An isoleucine with its greasy side chain within reach of a partner, directly after a lysine and a glutamate on the same strand, marks this site on CheW, a coupling protein of bacterial chemotaxis. The binder is an 86-residue helical miniprotein. All structures here are predictions, and changes in binding are judged by computation, with nothing measured at the bench.

Target sequence: MSNQLQLQMKDFVQVVSFKLHEEEYAIEITKAKEIILVEGVTRVPQMPDFIEGIINLRGNVIPVIDLRKRFGLPVSALDEQSRIVVTRMESKIIGLIVDSVSQVMKVPKSQIQEPPETIAGLAGEYLLGIGRVEERMILLLDTEKILKSNEEIVLNSCSQPQQKESGNE

Starting binder: QEEEEEIDEEELERDFELFLEAAKEEGLKVDRKELRAAFYIFNYNLLEMELDDEEAEEYLVEKMGRYLGNKEKVRKAMKKYLRRLQ

Co-folded model of the target and the binder:
């Protein structure tokens, strides 16, 4: 059974799925670095609402994004199921707050479709596609689309250690 | 193309099941689906690292220990799991 999947030479995308509000989203597992509890998030002034703050992960300061706010979804209080999915982008590492982590699964590439224009909320802009697995709809995120170029500039100031200005000018 | 140098998913799933059982025996509070996701993520990331066996074991103990909130029990579970693999 699983040997036959190996012989398909990567005709599938393996993903980590998670919940945002009432929908199931996913990212490619190769984009996930780890899953951590939502703790130690430090609010940084003058950041967009969807940037929750920063965390210190083994000496690396990374920004944490609340995907519910990013996508214009209802935002409920974080609870014990809430997680940060530490995610790599081409240019940086970011944390994604999710309502809960669901599972790892394979999505055949043939079952990934373009998102219809009527996908609820703003999430459609951020999708690679929509996969259908076992009667469930999985909204597959493109991690590179989560941030726009100007938003990366804001995140660079958020991710940098406090830099000493020259007080001796 | 027969075999690739990626993770052998049958082996990874067997390894996960052995670790899950060892974790339960050590009294770790685990949700099966979420633990599986964490286990897969950490093992996929190990493929990108150039760690020897001892370093890889310690990496997994650190990551799973932080995630599960008890490094000591995770270390014991990891050692049980490794003995069962041979």
């Amino acid at each position: 059974m699983s040997n036959q999947l190996q012989l398909q030479m990567k005709d599938f995308v393996q993903v980590v799925s998670f919940k945002l509000h009432e929908e199931e989203y996913a990212i490619e597992i190769t984009k996930a670095k780890e899953i951590i509890l939502v703790e130690g998030v430090t609010r940084v002034p003058q950041m967009p609402d969807f940037i929750e703050g920063i965390i210190n992960l083994r000496g690396n300061v990374i920004p944490v994004i609340d995907l519910r706010k990013r996508f214009g979804l209802p935002v409920s209080a974080l609870d014990e199921q809430s997680r940060i999915v530490v995610t790599r982008m081409e240019s940086k590492i970011i944390g994604l707050i999710v309502d809960s982590v669901s599972q790892v699964m394979k999505v055949p590439k043939s079952q990934i479709q373009e998102p219809p224009e009527t996908i609820a909320g703003l999430a459609g802009e951020y999708l690679l596609g929509i996969g259908r697995v076992e009667e469930r709809m999985i909204l597959l995120l493109d991690t590179e689309k989560i941030l726009k170029s100007n938003e990366e500039i804001v995140l660079n100031s958020c991710s940098q250690p406090q830099q000493k200005e020259s007080g001796n000018e | 193309q027969e075999e690739e140098e990626e993770i052998d998913e049958e082996e990874l799933e067997r390894d996960f099941e052995l670790f899950l059982e060892a974790a339960k025996e050590e009294g770790l509070k685990v949700d099966r689906k979420e633990l599986r996701a964490a286990f897969y993520i950490f093992n996929y990331n190990l493929l990108e690292m150039e760690l020897d066996d001892e370093e890889a074991e310690e990496y997994l103990v650190e990551k799973m220990g932080r995630y599960l909130g008890n490094k000591e029990k995770v270390r014991k579970a990891m050692k049980k799991y490794l003995r069962r693999l041979q």

That isoleucine is CheW Ile35, and with Val16, Ile29, Ala32 and Val104 it forms a nonpolar patch ringed by charges. The binder lays helix 2 across the patch, with helix 3 alongside near CheW Arg58. Each mutant is compared with the baseline, the best design so far, initially the starting binder. Replacements always refer to the binder.

E34K+R66N is predicted to be strongly deleterious. The binder's Glu34, on helix 2, forms a salt bridge with CheW Arg83 and touches Val101, while its Arg66, on helix 3, sits near the like-charged CheW Arg58. The mutant cannot be placed reliably on the target. A lysine facing Arg83 plausibly turns attraction into repulsion, though the two replacements are not separated.

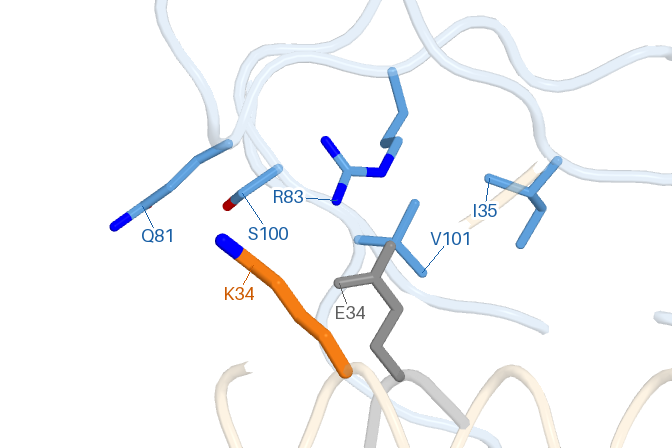
E34K near CheW Ile35, Arg83 and Val101, with the old side chain in gray, the new one in orange and target residues in blue. The close-ups each come from a single predicted structure, whose polar contacts are dashed; the text goes by what most predictions agree on, which may be fewer bonds.

E4L+E48G is predicted to be neutral. Binder position 4, in the N-terminal loop, makes no lasting contact as either residue. Glycine at 48, on helix 2, gives up a salt bridge to CheW Arg88, which suggests that this pairing contributes little.

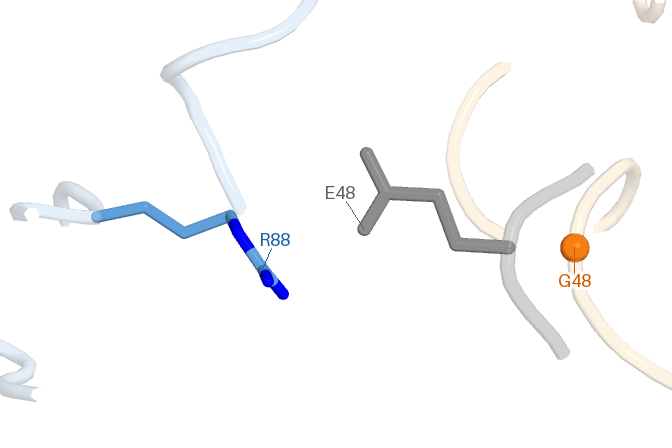
E48G beside CheW Arg88.

For E4Q+A37V, the prediction is again neutral. Gln4 stays off the target. On helix 2, Ala37 only grazes CheW, whereas valine rests against Val16, Ile35, Val101, Gln103 and Val104. The binder's Lys33, Glu34 and Asn45 each lose a contact, so the extra bulk may merely redistribute the packing.

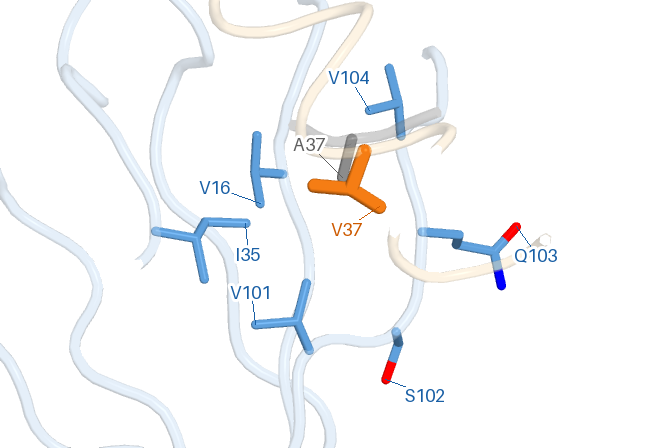
A37V among CheW Val16, Ile35, Val101, Gln103 and Val104.

A strongly deleterious effect is predicted for E6Q+E34M+E48V. The binder shifts on the target and loses three salt bridges: Glu6 to CheW Lys10, Glu34 to Arg83 and Glu48 to Arg88. Met34 lies against CheW Ile35 and Arg83 instead. The Arg88 bridge has already seemed dispensable, but the cost could come from the methionine, another new side chain or the combined loss of charge.

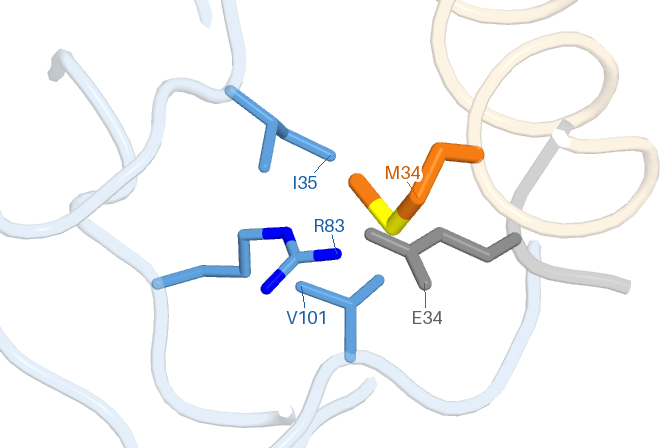
E34M with CheW Ile35, Arg83 and Val101.

E4N+E34A+F42E comes out neutral in the prediction. Asn4 has no steady partner, Ala34 drops the bridge to CheW Arg83, and on helix 2 Glu42 puts a negative charge near CheW Glu34, where phenylalanine had leaned. The Arg83 bridge is therefore not indispensable. If position 34 drove the earlier losses, the long lysine and methionine side chains are likelier causes than the missing acid alone.

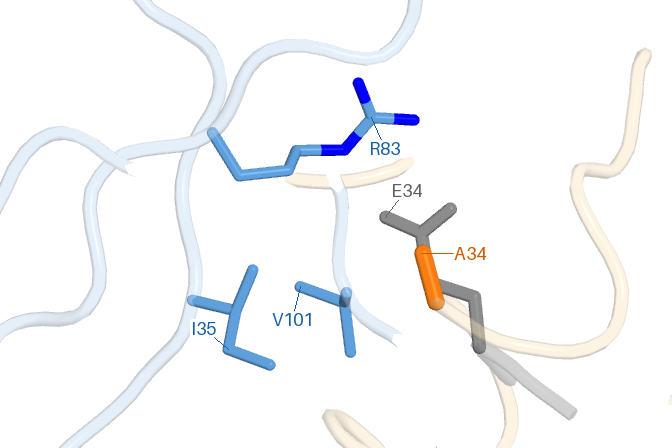
E34A with CheW Ile35, Arg83 and Val101.

E4Y+D8S+N45D is also predicted to be neutral. Binder loop positions 4 and 8 stay clear of the target. Asn45, on helix 2, hydrogen-bonds to the backbone of CheW Ala32 and Lys33 and to Arg88. Aspartate trades those bonds for salt bridges with Lys33 and Arg88, apparently an even exchange.

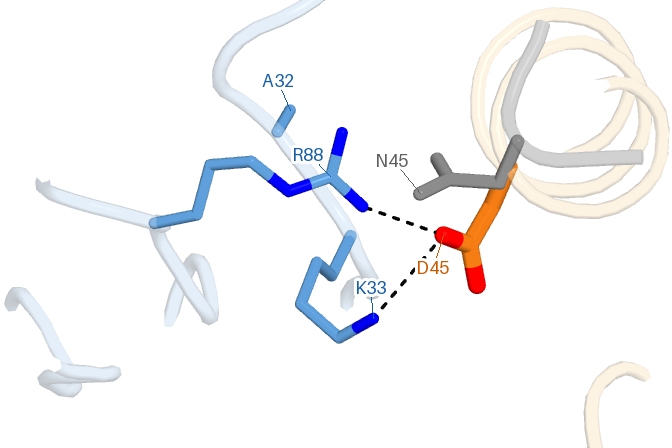
N45D beside CheW Ala32, Lys33 and Arg88.

I41D alone is predicted to be severely deleterious. The binder's Ile41 sits at the heart of the helix 2 face, against CheW Val16, Ile29, Ala32, Lys33 and Ile35. With aspartate, no dependable binding arrangement emerges. The likely reason is that a charge would have to shed its water to enter this largely nonpolar hollow, while filling it less well.

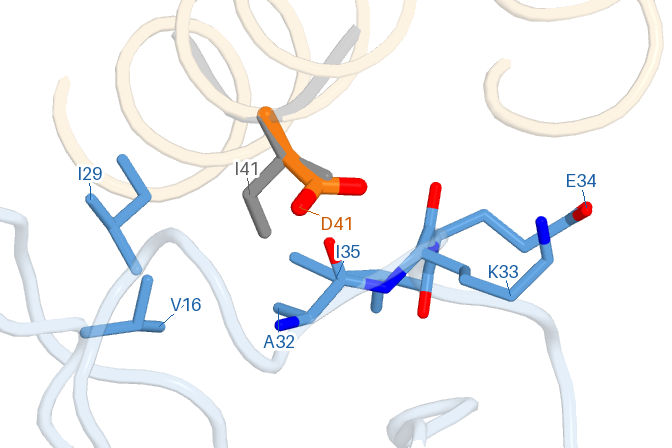
I41D laid onto the earlier design's pose, among CheW Val16, Ile29, Ala32, Lys33 and Ile35.

E48D is expected to be neutral. The shorter acid hardly reaches CheW Arg88, and elsewhere the binder's Glu62 picks up a salt bridge with Arg58, to no net effect.

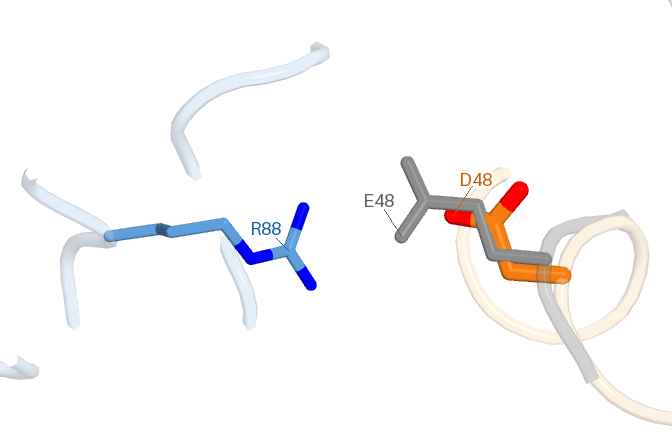
E48D next to CheW Arg88.

Reversing the charge with E48K is likewise predicted to be neutral. The binder's Lys48 makes no persistent contact. Being at the edge of the interface, it can presumably turn away from CheW Arg88 into solvent.

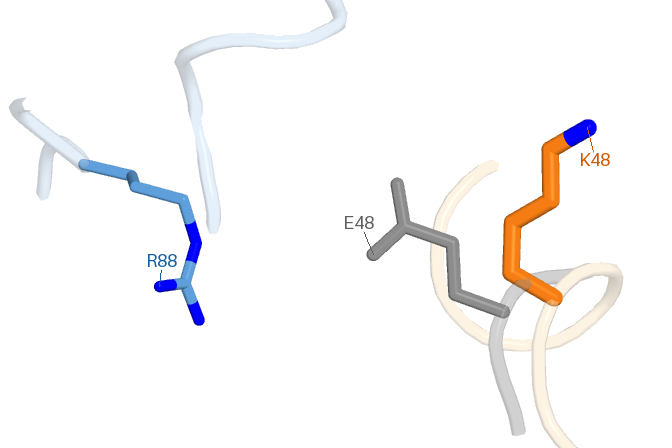
E48K next to CheW Arg88.

Q1N leaves predicted binding essentially unchanged. Neither amide at the binder's N-terminus engages the target.

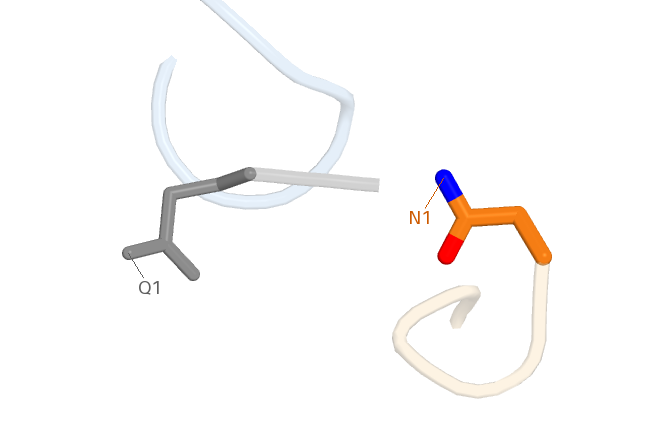
Q1N, with the old binder laid onto the new pose and no target residue close enough to draw.

The predicted effect of E6A+E48N is neutral. The binder loses its salt bridges to both CheW Lys10 and Arg88, and neither new side chain finds a partner. Exposed ion pairs compete with water and often add little. This points further toward Met34, or the combination, as the trouble in E6Q+E34M+E48V.

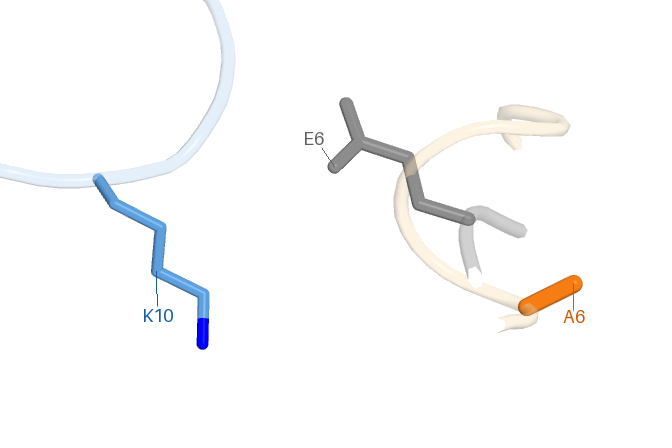
E6A near CheW Lys10.

Y40W+F42D+K63H is predicted to be beneficial and becomes the baseline. On helix 2, Trp40 keeps the tyrosine's contact with CheW Val104 but not with Ile29, and Asp42 only brushes CheW Lys33 and Glu34. On helix 3, Lys63 had paired with CheW Glu34 while lying close to Arg58. Histidine hydrogen-bonds to that glutamate without a full positive charge. Relief of repulsion or the larger ring at 40 may help, but no replacement can be credited individually.

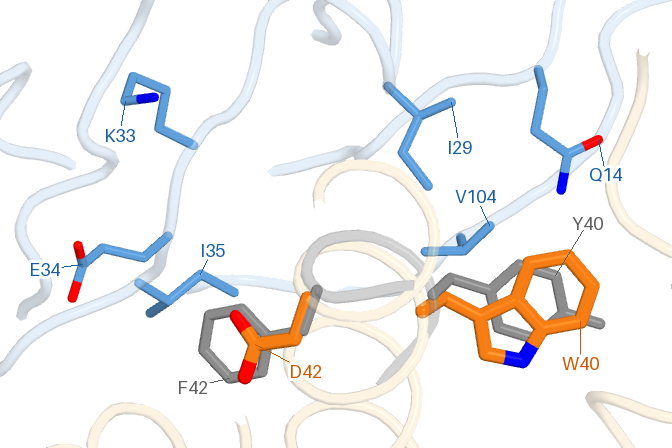
Y40W and F42D with CheW Gln14, Ile29, Lys33, Glu34, Ile35 and Val104.

A beneficial effect is predicted for E62D+Y67L, and both helix 3 replacements are carried forward. Asp62 forms a salt bridge with CheW Arg58, which the glutamate scarcely reached, and Leu67 takes over the tyrosine's contact with Ile35. The binder's His63 moves its hydrogen bond from CheW Glu34 to the backbone of Ile35. A compact leucine may let the helix settle better, although the pair is tested only together.

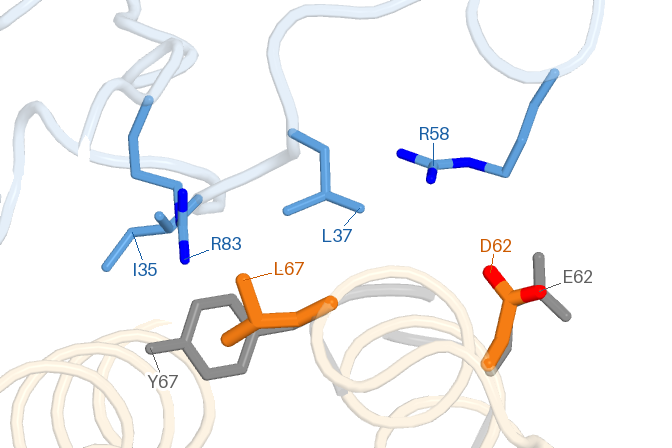
Y67L and E62D with CheW Ile35, Leu37, Arg58 and Arg83.

E9Q+I41W is predicted to be highly deleterious, and the binder no longer adopts a trustworthy position. Glutamine removes the charge with which Glu9, on helix 1, pairs with CheW Lys106. Tryptophan is probably too large for the hollow that holds Ile41. Given I41D, position 41 is the stronger suspect, though the lost bridge may contribute.

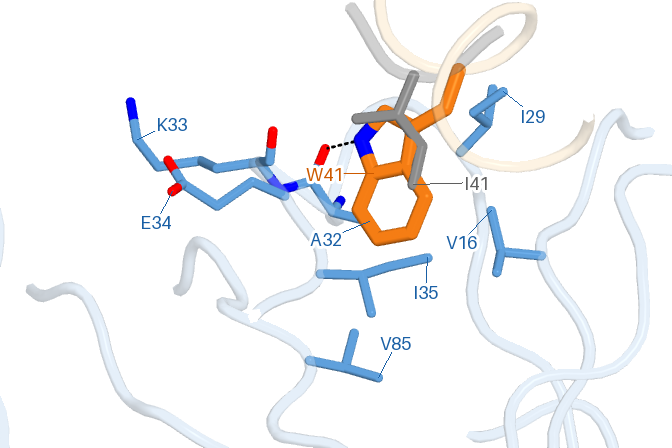
I41W among CheW Val16, Ile29, Ala32, Lys33, Ile35 and Val85.

With E4D, the predicted outcome is neutral. Like every other residue tried at this binder loop position, aspartate makes no regular contact with CheW.

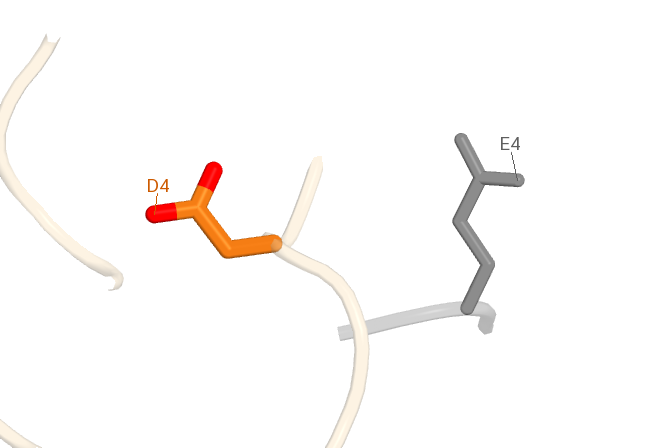
E4D, with the old binder laid onto the new pose and no target residue near enough to show.

K33E is predicted to be beneficial and joins the baseline. At this helix 2 position the binder's lysine touches CheW Ser102, whereas glutamate touches Gln103 and forms no salt bridge. Farther off, the binder's His63 exchanges its bond to the Ile35 backbone for one to CheW Arg58, and Arg66 gains contact with Ile36. The gain belongs to this one replacement, but its local contacts do not explain it.

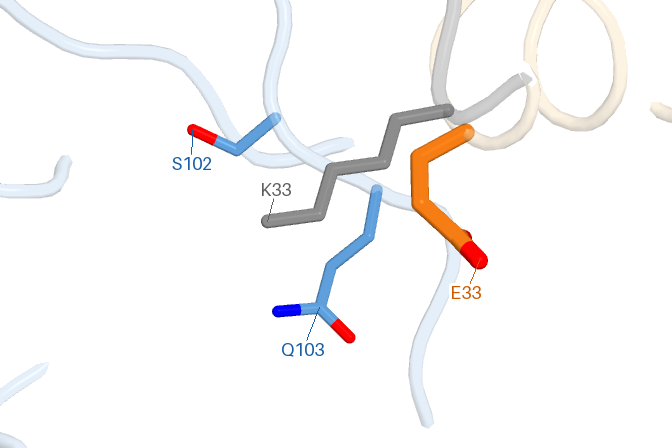
K33E beside CheW Ser102 and Gln103.

For A38L+N45I+H63N, the prediction is strongly deleterious. Leu38, on helix 2, makes only glancing contact despite its size, and Asn63 keeps a hydrogen bond to CheW Arg58. Ile45 touches CheW Lys33 but cannot make the asparagine's bonds to the target backbone and Arg88. Aspartate at 45 offered salt bridges in return and isoleucine offers no polar substitute, a plausible cause, though the other two replacements are not ruled out.

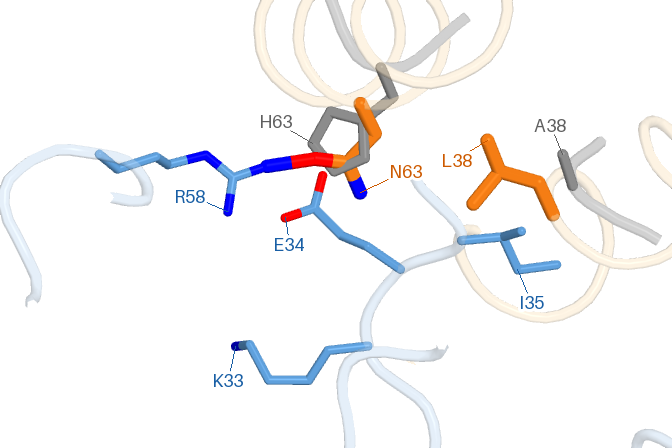
H63N and A38L with CheW Lys33, Glu34, Ile35 and Arg58.

D62E+L67N is predicted to be deleterious. The binder's Glu62 keeps the salt bridge to CheW Arg58, while Asn67 replaces nonpolar contact with Ile35 by a hydrogen bond to its backbone. The binder also loses the bond from His63 to Arg58 and the bridge from Arg66 to CheW Glu34. Uncovering Ile35 seems the likelier cost, but neither replacement is isolated.

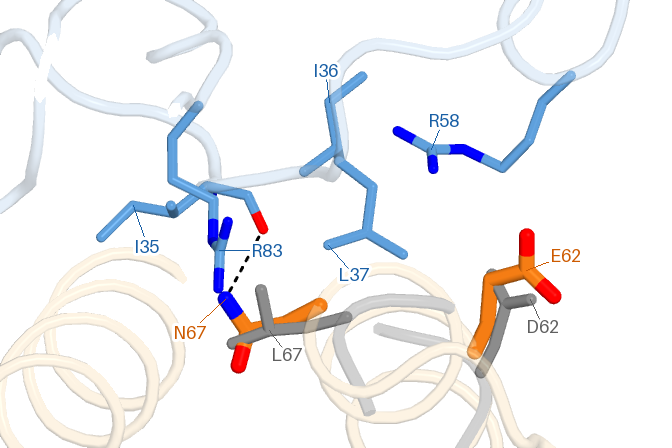
L67N and D62E with CheW Ile35, Ile36, Leu37, Arg58 and Arg83.

The best design overall carries K33E+Y40W+F42D+E62D+K63H+Y67L. It is predicted to bind far better than the starting binder, and its interface is modelled with confidence.

Final binder: QEEEEEIDEEELERDFELFLEAAKEEGLKVDREELRAAFWIDNYNLLEMELDDEEAEEYLVDHMGRLLGNKEKVRKAMKKYLRRLQ

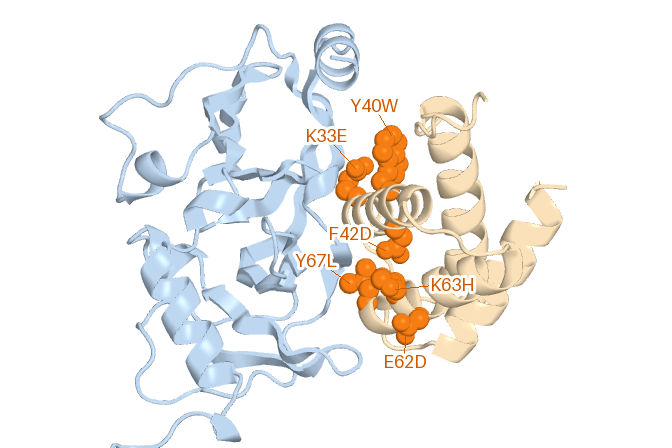
The whole final complex, with CheW in pale blue, the binder in pale orange and the side chains that differ from the start as orange spheres.

The predictions favor a binder that covers CheW's nonpolar patch with hydrophobic side chains of fitting size. Ile41 is the clearest anchor, nestled among the target's Val16, Ile29, Ala32 and Ile35. Leu67 covers Ile35 from helix 3, and in the final model Trp40 lies against CheW Gln14, Ile29 and Val104.

Around that core, the favored residues are polar. Binder position 45 takes asparagine or aspartate toward CheW Lys33 and Arg88, and position 33 prefers glutamate to lysine. Asp62 and His63 meet CheW Arg58, although each arrived with other replacements. The binder's Glu34 pairs with Arg83, with alanine tolerated, and Glu9 pairs with Lys106. Positions 1, 4, 6, 8 and 48 appear permissive, and extra packing at 37 brings no predicted gain.

Above all, the predictions argue against aspartate at 41. From combined replacements, and so less firmly, they also disfavor tryptophan at 41, lysine or methionine at 34, isoleucine at 45 and asparagine at 67.